The target is quinol monooxygenase YgiN from Rubrimonas cliftonensis.

Target sequence: MFCVTVEFTIDPGRRDAFLARMKRQADASLSLEPGCRVFEVWVEDARPDEVRLHEVYDDAAAFEAHLASVHFNSFAADIGPMVRERRLLTWSRRL

Starting antibody Fv (numbered sequentially along each chain, with H: for heavy, L: for light and no prefix for target residues): VH: EVQLVESGGGLVQPGGSLRLSCAASGFTEDLYWDHWVRQSPGKGLEWVARINPRLDSTRYADSVKGRFTISADTSKNTAYLQMNSLRAEDTAIYYCSRYELSHKGPRNYWGQGTLVTVSS VL: DIQMTQSPILLSASVGDRVTITCRASQDVDILVAWYQQRTNGSPRLLIYSDSHLYSGVPSRFSGSRSGTDFTLTISSLQPEDEADYYCQQGHTGSWTFGAGTKVEIK

A model of the two together, with the target as the first chain:
Amino acid sequence: MFCVTVEFTIDPGRRDAFLARMKRQADASLSLEPGCRVFEVWVEDARPDEVRLHEVYDDAAAFEAHLASVHFNSFAADIGPMVRERRLLTWSRRL
Amino acid sequence: EVQLVESGGGLVQPGGSLRLSCAASGFTEDLYWDHWVRQSPGKGLEWVARINPRLDSTRYADSVKGRFTISADTSKNTAYLQMNSLRAEDTAIYYCSRYELSHKGPRNYWGQGTLVTVSS
Amino acid sequence: DIQMTQSPILLSASVGDRVTITCRASQDVDILVAWYQQRTNGSPRLLIYSDSHLYSGVPSRFSGSRSGTDFTLTISSLQPEDEADYYCQQGHTGSWTFGAGTKVEIK
Repeated sequence: MFCVTVEFTIDPGRRDAFLARMKRQADASLSLEPGCRVFEVWVEDARPDEVRLHEVYDDAAAFEAHLASVHFNSFAADIGPMVRERRLLTWSRRL
Repeated sequence: EVQLVESGGGLVQPGGSLRLSCAASGFTEDLYWDHWVRQSPGKGLEWVARINPRLDSTRYADSVKGRFTISADTSKNTAYLQMNSLRAEDTAIYYCSRYELSHKGPRNYWGQGTLVTVSS
Repeated sequence: DIQMTQSPILLSASVGDRVTITCRASQDVDILVAWYQQRTNGSPRLLIYSDSHLYSGVPSRFSGSRSGTDFTLTISSLQPEDEADYYCQQGHTGSWTFGAGTKVEIK
């Protein structure tokens, strides 16, 4: 199992557009990527410009396939103008 | 300020070996791919290999598979291309190129290139 | 493997002309096509990524578009500094494939 966490800070006023695009990406990863086990999008209303992802893949190769996919690269291009900051962490060992 | 600098090119005989280096400085993103791309004199660009050091993932063009090895030493911020069993058709300028997945979209950087000449 | 068939090989045009370069992918690559410029004695530089997105610092006279597996780079008003070789490329985060290139010459 290979875990990925992503924290976004979104430009003010772009939250709704970002969340709509993110939900389509979550659905695409879960339906099109055999190696994508979990893709969750988390929000906190008190911090409306923050979005957190929790992703789990079969292994690092499955995450590489995700990064190489057409649907992910389309998503990355679409969200770039909406994002102020991004922090991505990977976790390679599950206890 | 970011920079990629290739080194290690030179003249070598067919069947010989060279190791190219791509020294990176000023980069802060940790999700990236380092590529080697070559260009024969008067010809177009040809992709050779790439590495993602974080995912320990490599890929090679069919023309070099089995002869070339891409690697990275992240403690030195350097990618390498070990070229073995060199042939005349490997003669080219070798560029390294970094592709980053920034939160603002892709970022792409190129070095100046290093010349490899394979000749008797 | 994906093939990128680029045309024309050579294009001769005057300053101010609208210039169009095309590239056909041998299979569906969606939007994963980029365009590069290489001036004489220079390294390649990215112009367009994800078929139509203008790279930071690139003049707005450059644009990209897609129709199915056909990709187009357009220079709306050719400038003297646009004399260069141009390459299409697929495979942003994966393996890369370049077209054979187009030389743009100023008359």

Every structure and ranking here is a computed prediction, and none has been checked by experiment.

The first variant is H:Leu31Tyr/L:Leu32Trp. In the starting design, H:Leu31 rests against target Leu67, and L:Leu32 against Val70 and Asn73, all helical residues. The variant ranks far lower, so the start remains the working design. The antibody can no longer be placed reliably on the target. One or both rings may be too large for the space, but their effects cannot be separated.

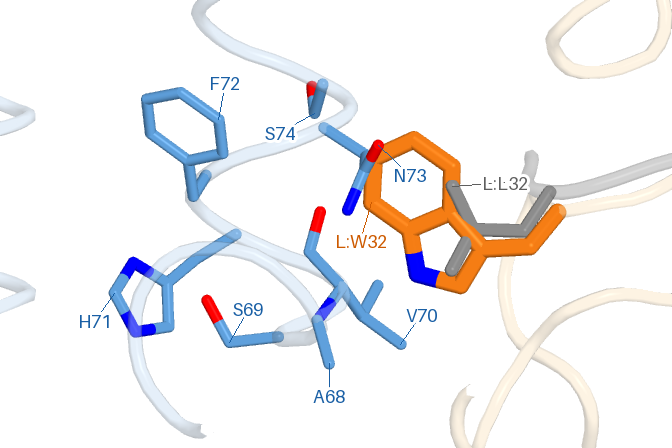
L:Leu32Trp is overlaid on the starting pose, with the old side chain gray, the new one orange and target residues Ala68 to Ser74 blue. Throughout, dashed lines are the polar contacts of just the one model drawn; a bond that most other predictions lack is treated as absent in the text.

L:Ile31Thr/L:Leu32Met alters neighbours in CDR-L1, where the isoleucine lies against Ser74 and the leucine against Val70 and Asn73. The ranking is about the same, and the pair is not kept. The threonine meets Val70, while the methionine only grazes Ala68 and Asn73. The exact packing here seems to be negotiable.

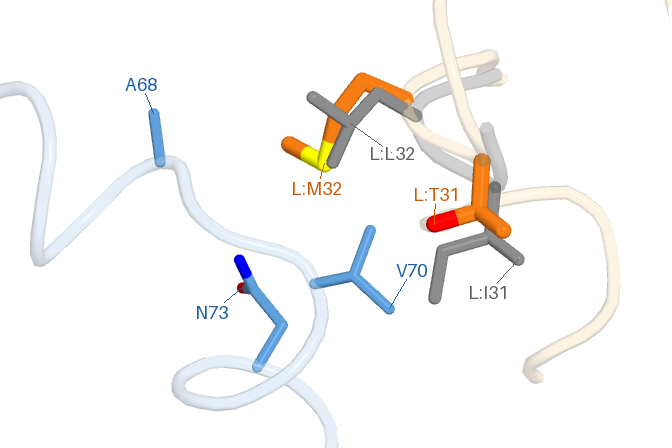
L:Ile31Thr/L:Leu32Met is shown with target Ala68, Val70 and Asn73.

In CDR-H3, H:Ser102Lys/H:Gly105Ser enlarges two small residues that brush Arg86 and Gly80, respectively. This variant ranks far below the working design and yields no dependable pose. A lysine near Arg86 could be repelled, or the loop could need its glycine, but no contacts are available to test either idea.

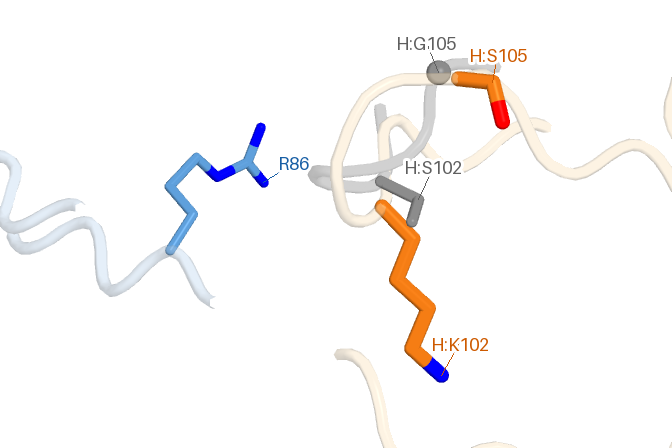
H:Ser102Lys/H:Gly105Ser is overlaid on the starting pose beside target Arg86.

H:His103Asn replaces a CDR-H3 ring that lies along Val83, Arg84, Glu85 and Arg86 and hydrogen-bonds to the Arg84 backbone. It ranks lower, and its placement is uncertain. Asparagine can also form hydrogen bonds, so the missing feature may be the ring's broader surface.

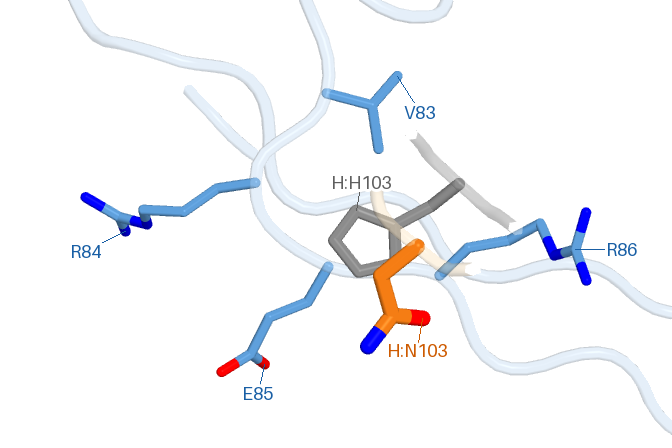
H:His103Asn is overlaid on the starting pose along target Val83 to Arg86.

H:Gly105Gln puts a long polar side chain where glycine skims Gly80. The result is a lower rank, with no trustworthy model of the complex. Since glycine makes so little contact, its value probably lies in its small size or the backbone shapes it permits.

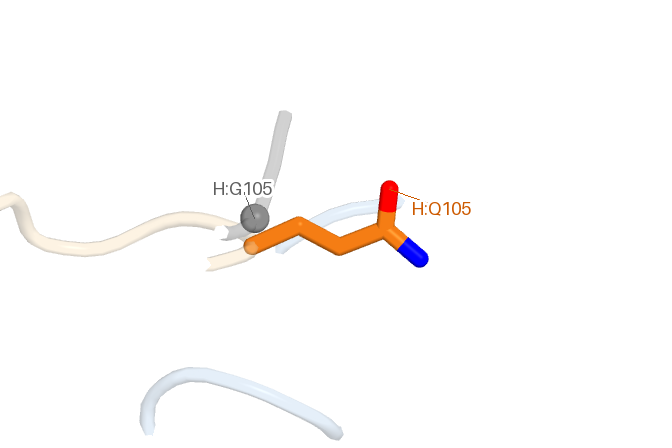
H:Gly105Gln is shown with no target residue close enough to draw.

H:Lys104Arg exchanges one positive residue for another in CDR-H3, where lysine hydrogen-bonds to the Val83 backbone. It ranks about level with the working design, which keeps lysine. Arginine loses the bond and makes only glancing contact with Gly80, Pro81 and Val83. That bond appears dispensable, at least while a long, positive side chain remains.

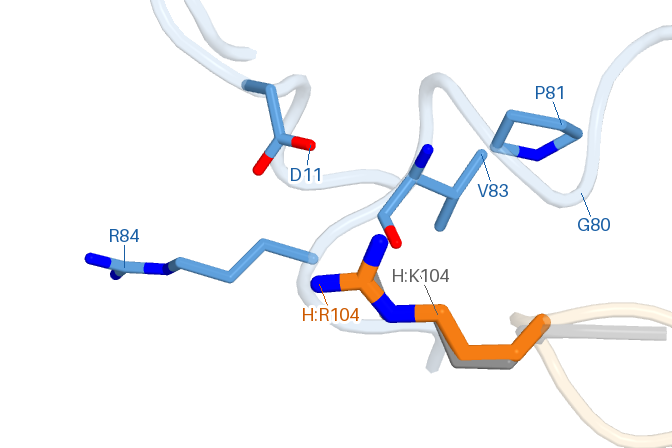
H:Lys104Arg appears with target Asp11, Gly80, Pro81, Val83 and Arg84.

H:Leu101Gly/H:Ser102Gly removes two CDR-H3 side chains. The leucine packs against Phe72 and bonds through its backbone to Arg86, which the serine lightly touches. The variant ranks lower and cannot be positioned with confidence. Lost hydrophobic contact and a floppier loop are both plausible causes.

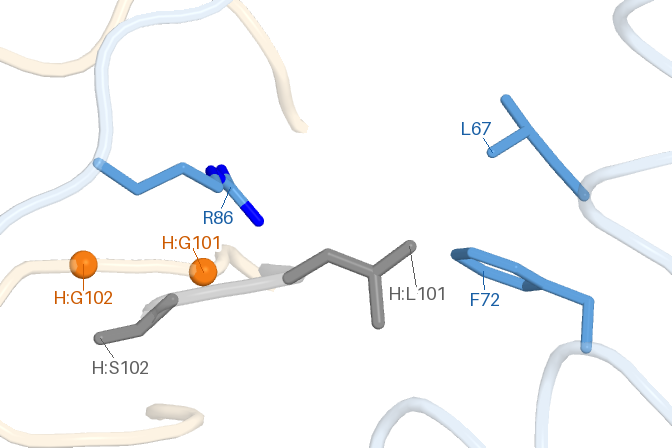
H:Leu101Gly/H:Ser102Gly is overlaid on the starting pose near target Leu67, Phe72 and Arg86.

H:Leu31Phe/L:Asp30Tyr places rings where the leucine meets Leu67 and the aspartate meets Val70. The rank is essentially unchanged, and neither mutation is carried forward. H:Phe31 contacts Phe63 and Leu67, while L:Tyr30 lies against Val70 and Ser74 and hydrogen-bonds to the latter. Elsewhere, H:Arg54 gains a hydrogen bond to Thr90, but H:Glu29 loses its salt bridge with Arg86 and H:Leu101 its packing against Phe72. These gains and losses may cancel.

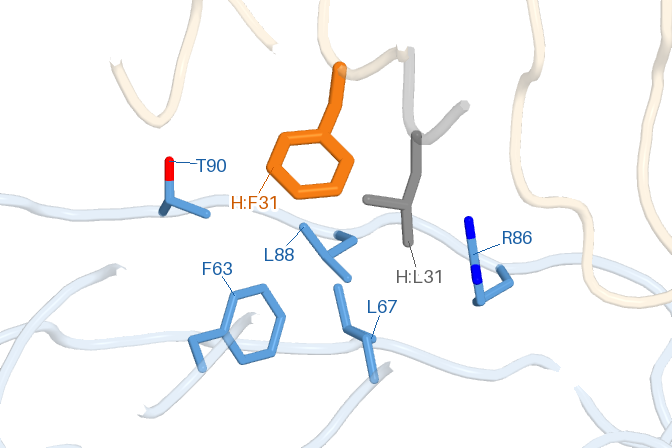
H:Leu31Phe is drawn among target Phe63, Leu67, Arg86, Leu88 and Thr90.

H:Asn52Phe changes a CDR-H2 residue that only just reaches Glu64. It ranks far higher and becomes the working design. The phenylalanine packs against Glu64 and Leu67, probably covering nonpolar helix surface that the short, polar asparagine leaves open. Nearby, H:Leu55 trades contact with Phe63 for Ala60. H:Trp33 loses its hydrogen bond to Glu64 and H:His103 its packing against Arg84, costs that the new ring appears to outweigh.

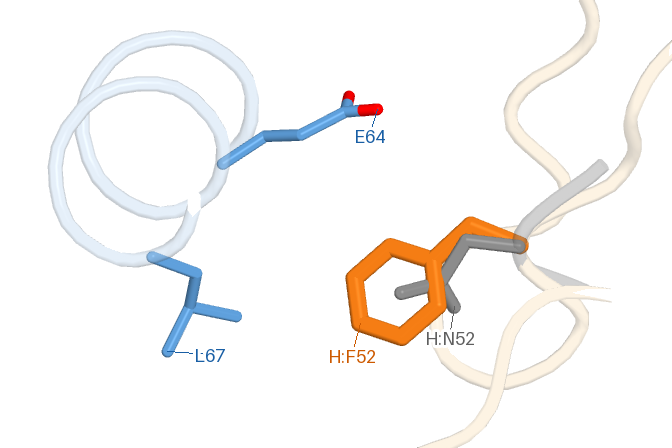
H:Asn52Phe is shown beside target Glu64 and Leu67.

On this new background, H:Lys104Phe replaces the lysine that bonds to the Val83 backbone. The variant ranks lower. The ring merely brushes Gly80 and Val83, and H:Phe52 loses its packing against Glu64. Because arginine gives up the same bond without a drop, the loss of charge or flexibility is a likelier cause than the bond alone.

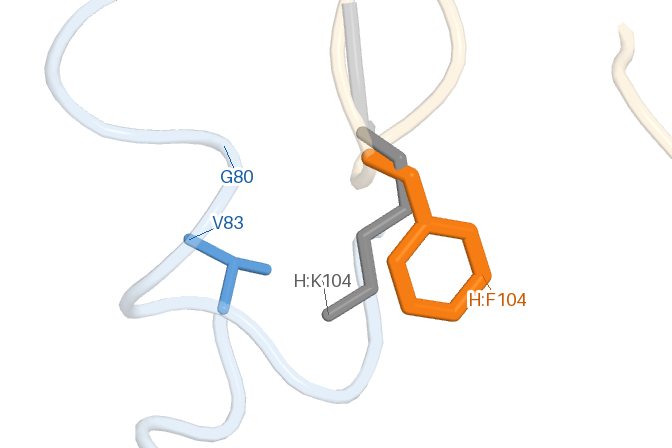
H:Lys104Phe is shown with target Gly80 and Val83.

H:His103Asn returns with H:Phe52 in place, the histidine now resting on Val83 and bonding to the Arg84 backbone. This time the ranking holds roughly steady, and the histidine stays. Asparagine preserves the bond and packs against Glu85 and Arg86, while L:His53 gains a hydrogen bond to Asp78. These contacts may compensate for leaving Val83.

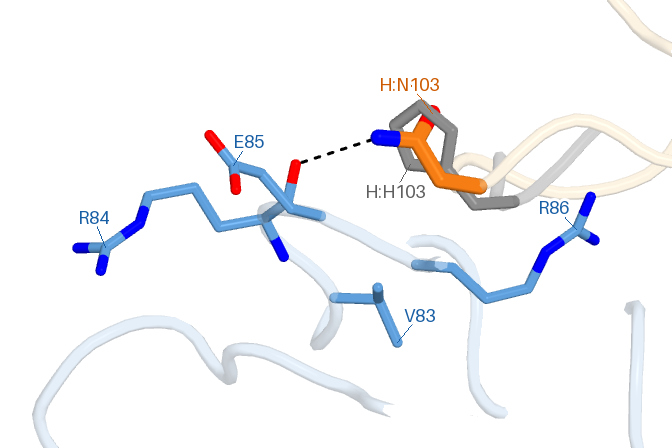
H:His103Asn is drawn against target Val83, Arg84, Glu85 and Arg86.

H:Arg54Leu/L:His53Tyr changes the second CDR of each chain. The arginine hydrogen-bonds to the Leu88 backbone, and the histidine has slight contact with Ala77. The pair ranks higher, and both mutations join the working design. L:Tyr53 settles against Ala77 and hydrogen-bonds to Asp78, whereas H:Leu54 gives up the backbone bond and only grazes Phe63 and Thr90. Tyrosine's longer reach is a plausible explanation, but neither mutation is tested alone.

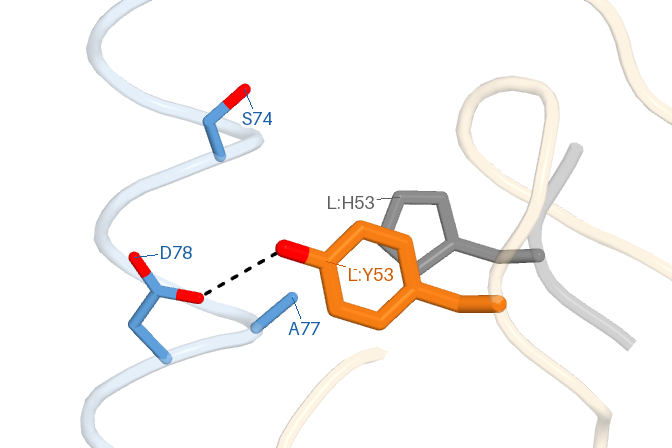
L:His53Tyr is shown with target Ser74, Ala77 and Asp78.

H:Glu29Tyr/H:Gly105Pro replaces a CDR-H1 glutamate that forms a salt bridge with Arg86, and the glycine that skims Ala76 and Gly80. It ranks below the working design. Neither new residue keeps a consistent target contact, and H:Leu55 stops packing against Glu64. The lost charge pair, proline's constraint on the loop, or both may be responsible.

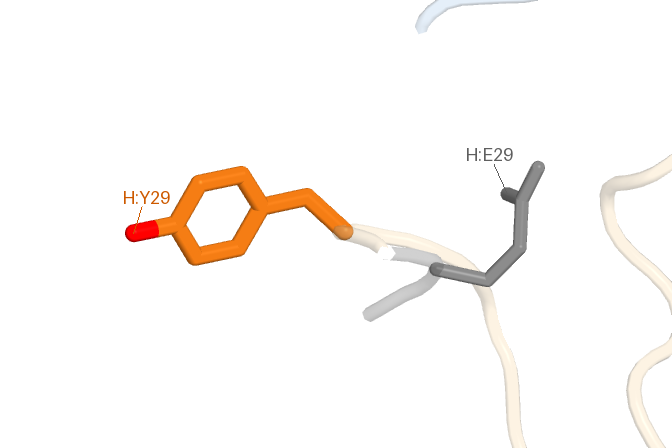
H:Glu29Tyr is shown with no target residue near enough to include.

H:His103Asn is now made alongside H:Phe52, H:Leu54 and L:Tyr53, with the histidine still touching Val83 and bonded to the Arg84 backbone. Here it ranks lower. Asparagine again keeps the bond and meets Glu85 and Arg86, just as when it ranks level, so its own contacts do not explain the difference.

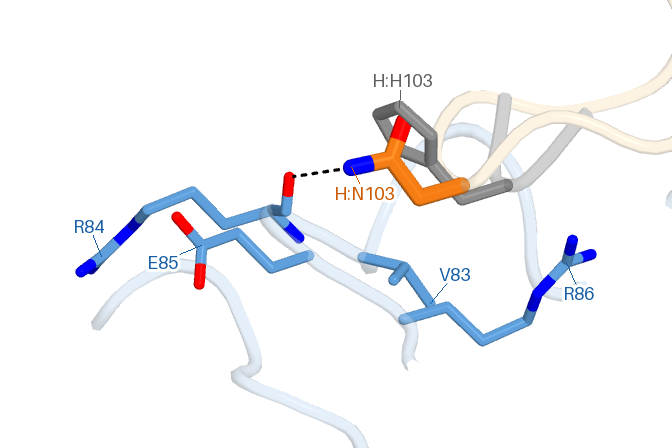
H:His103Asn appears beside target Val83 to Arg86.

H:Lys104Phe is also repeated on this working design, where lysine still bonds to the Val83 backbone. Once more the variant ranks lower. The ring makes only faint contact with Gly80 and Val83, suggesting that this spot offers no useful hydrophobic pocket.

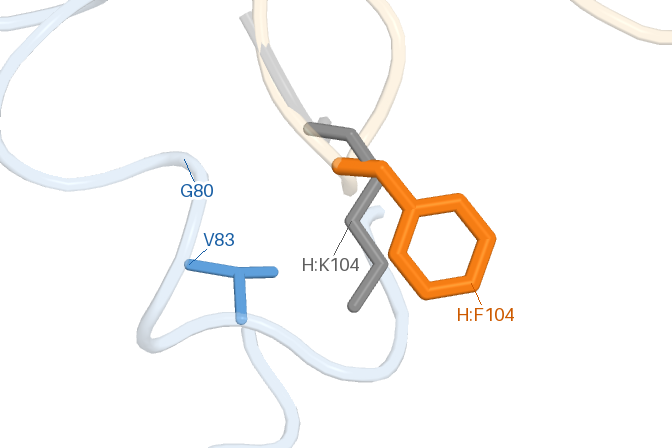
H:Lys104Phe is drawn near target Gly80 and Val83.

The best design overall carries H:Asn52Phe/H:Arg54Leu/L:His53Tyr. It ranks far higher than the start, and its interface is predicted with moderate confidence.

Final sequence: VH: EVQLVESGGGLVQPGGSLRLSCAASGFTEDLYWDHWVRQSPGKGLEWVARIFPLLDSTRYADSVKGRFTISADTSKNTAYLQMNSLRAEDTAIYYCSRYELSHKGPRNYWGQGTLVTVSS VL: DIQMTQSPILLSASVGDRVTITCRASQDVDILVAWYQQRTNGSPRLLIYSDSYLYSGVPSRFSGSRSGTDFTLTISSLQPEDEADYYCQQGHTGSWTFGAGTKVEIK

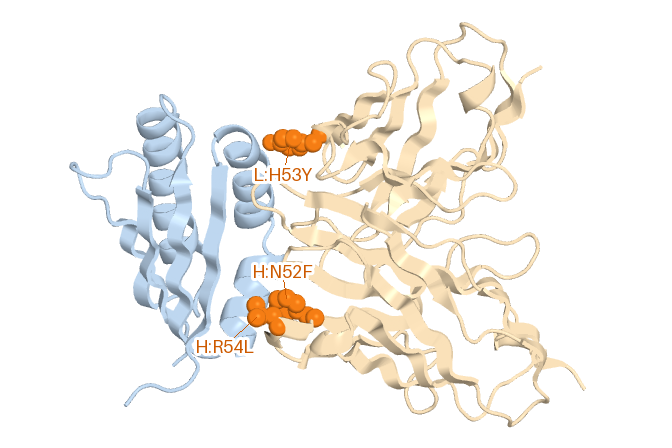
The whole final complex is shown with the target pale blue, the binder pale orange and the side chains of H:Phe52, H:Leu54 and L:Tyr53 as orange spheres.

The predictions favor a binder that covers the target's helical surface around Glu64 and Leu67 with hydrophobic side chains. Phenylalanine at H:52 is the only improvement traced to a single mutation. H:Leu31 and H:Trp33 join it on Leu67, H:Leu55 covers Phe2, Ala60 and Glu64, and H:Arg50 and H:Ser57 give Glu64 a salt bridge and a hydrogen bond. On the light chain, the favored design has a tyrosine at L:53 reaching Ala77 and Asp78, though its credit is shared with H:Leu54. L:Asp30, L:Leu32 and L:His92 cover Val70 and Asn73, and CDR-L1 accepts some variation.

Toward Phe72 and the stretch from Val83 to Arg86, the predictions favor keeping what is there: hydrophobic leucine at H:101, histidine at H:103, a long positive side chain at H:104, glycine at H:105 and an acid at H:29. They disfavor phenylalanine at H:104 and glutamine at H:105, and asparagine at H:103 is neutral at best. Combinations to avoid are H:Leu31Tyr/L:Leu32Trp, H:Ser102Lys/H:Gly105Ser, H:Glu29Tyr/H:Gly105Pro and paired glycines at H:101 and H:102.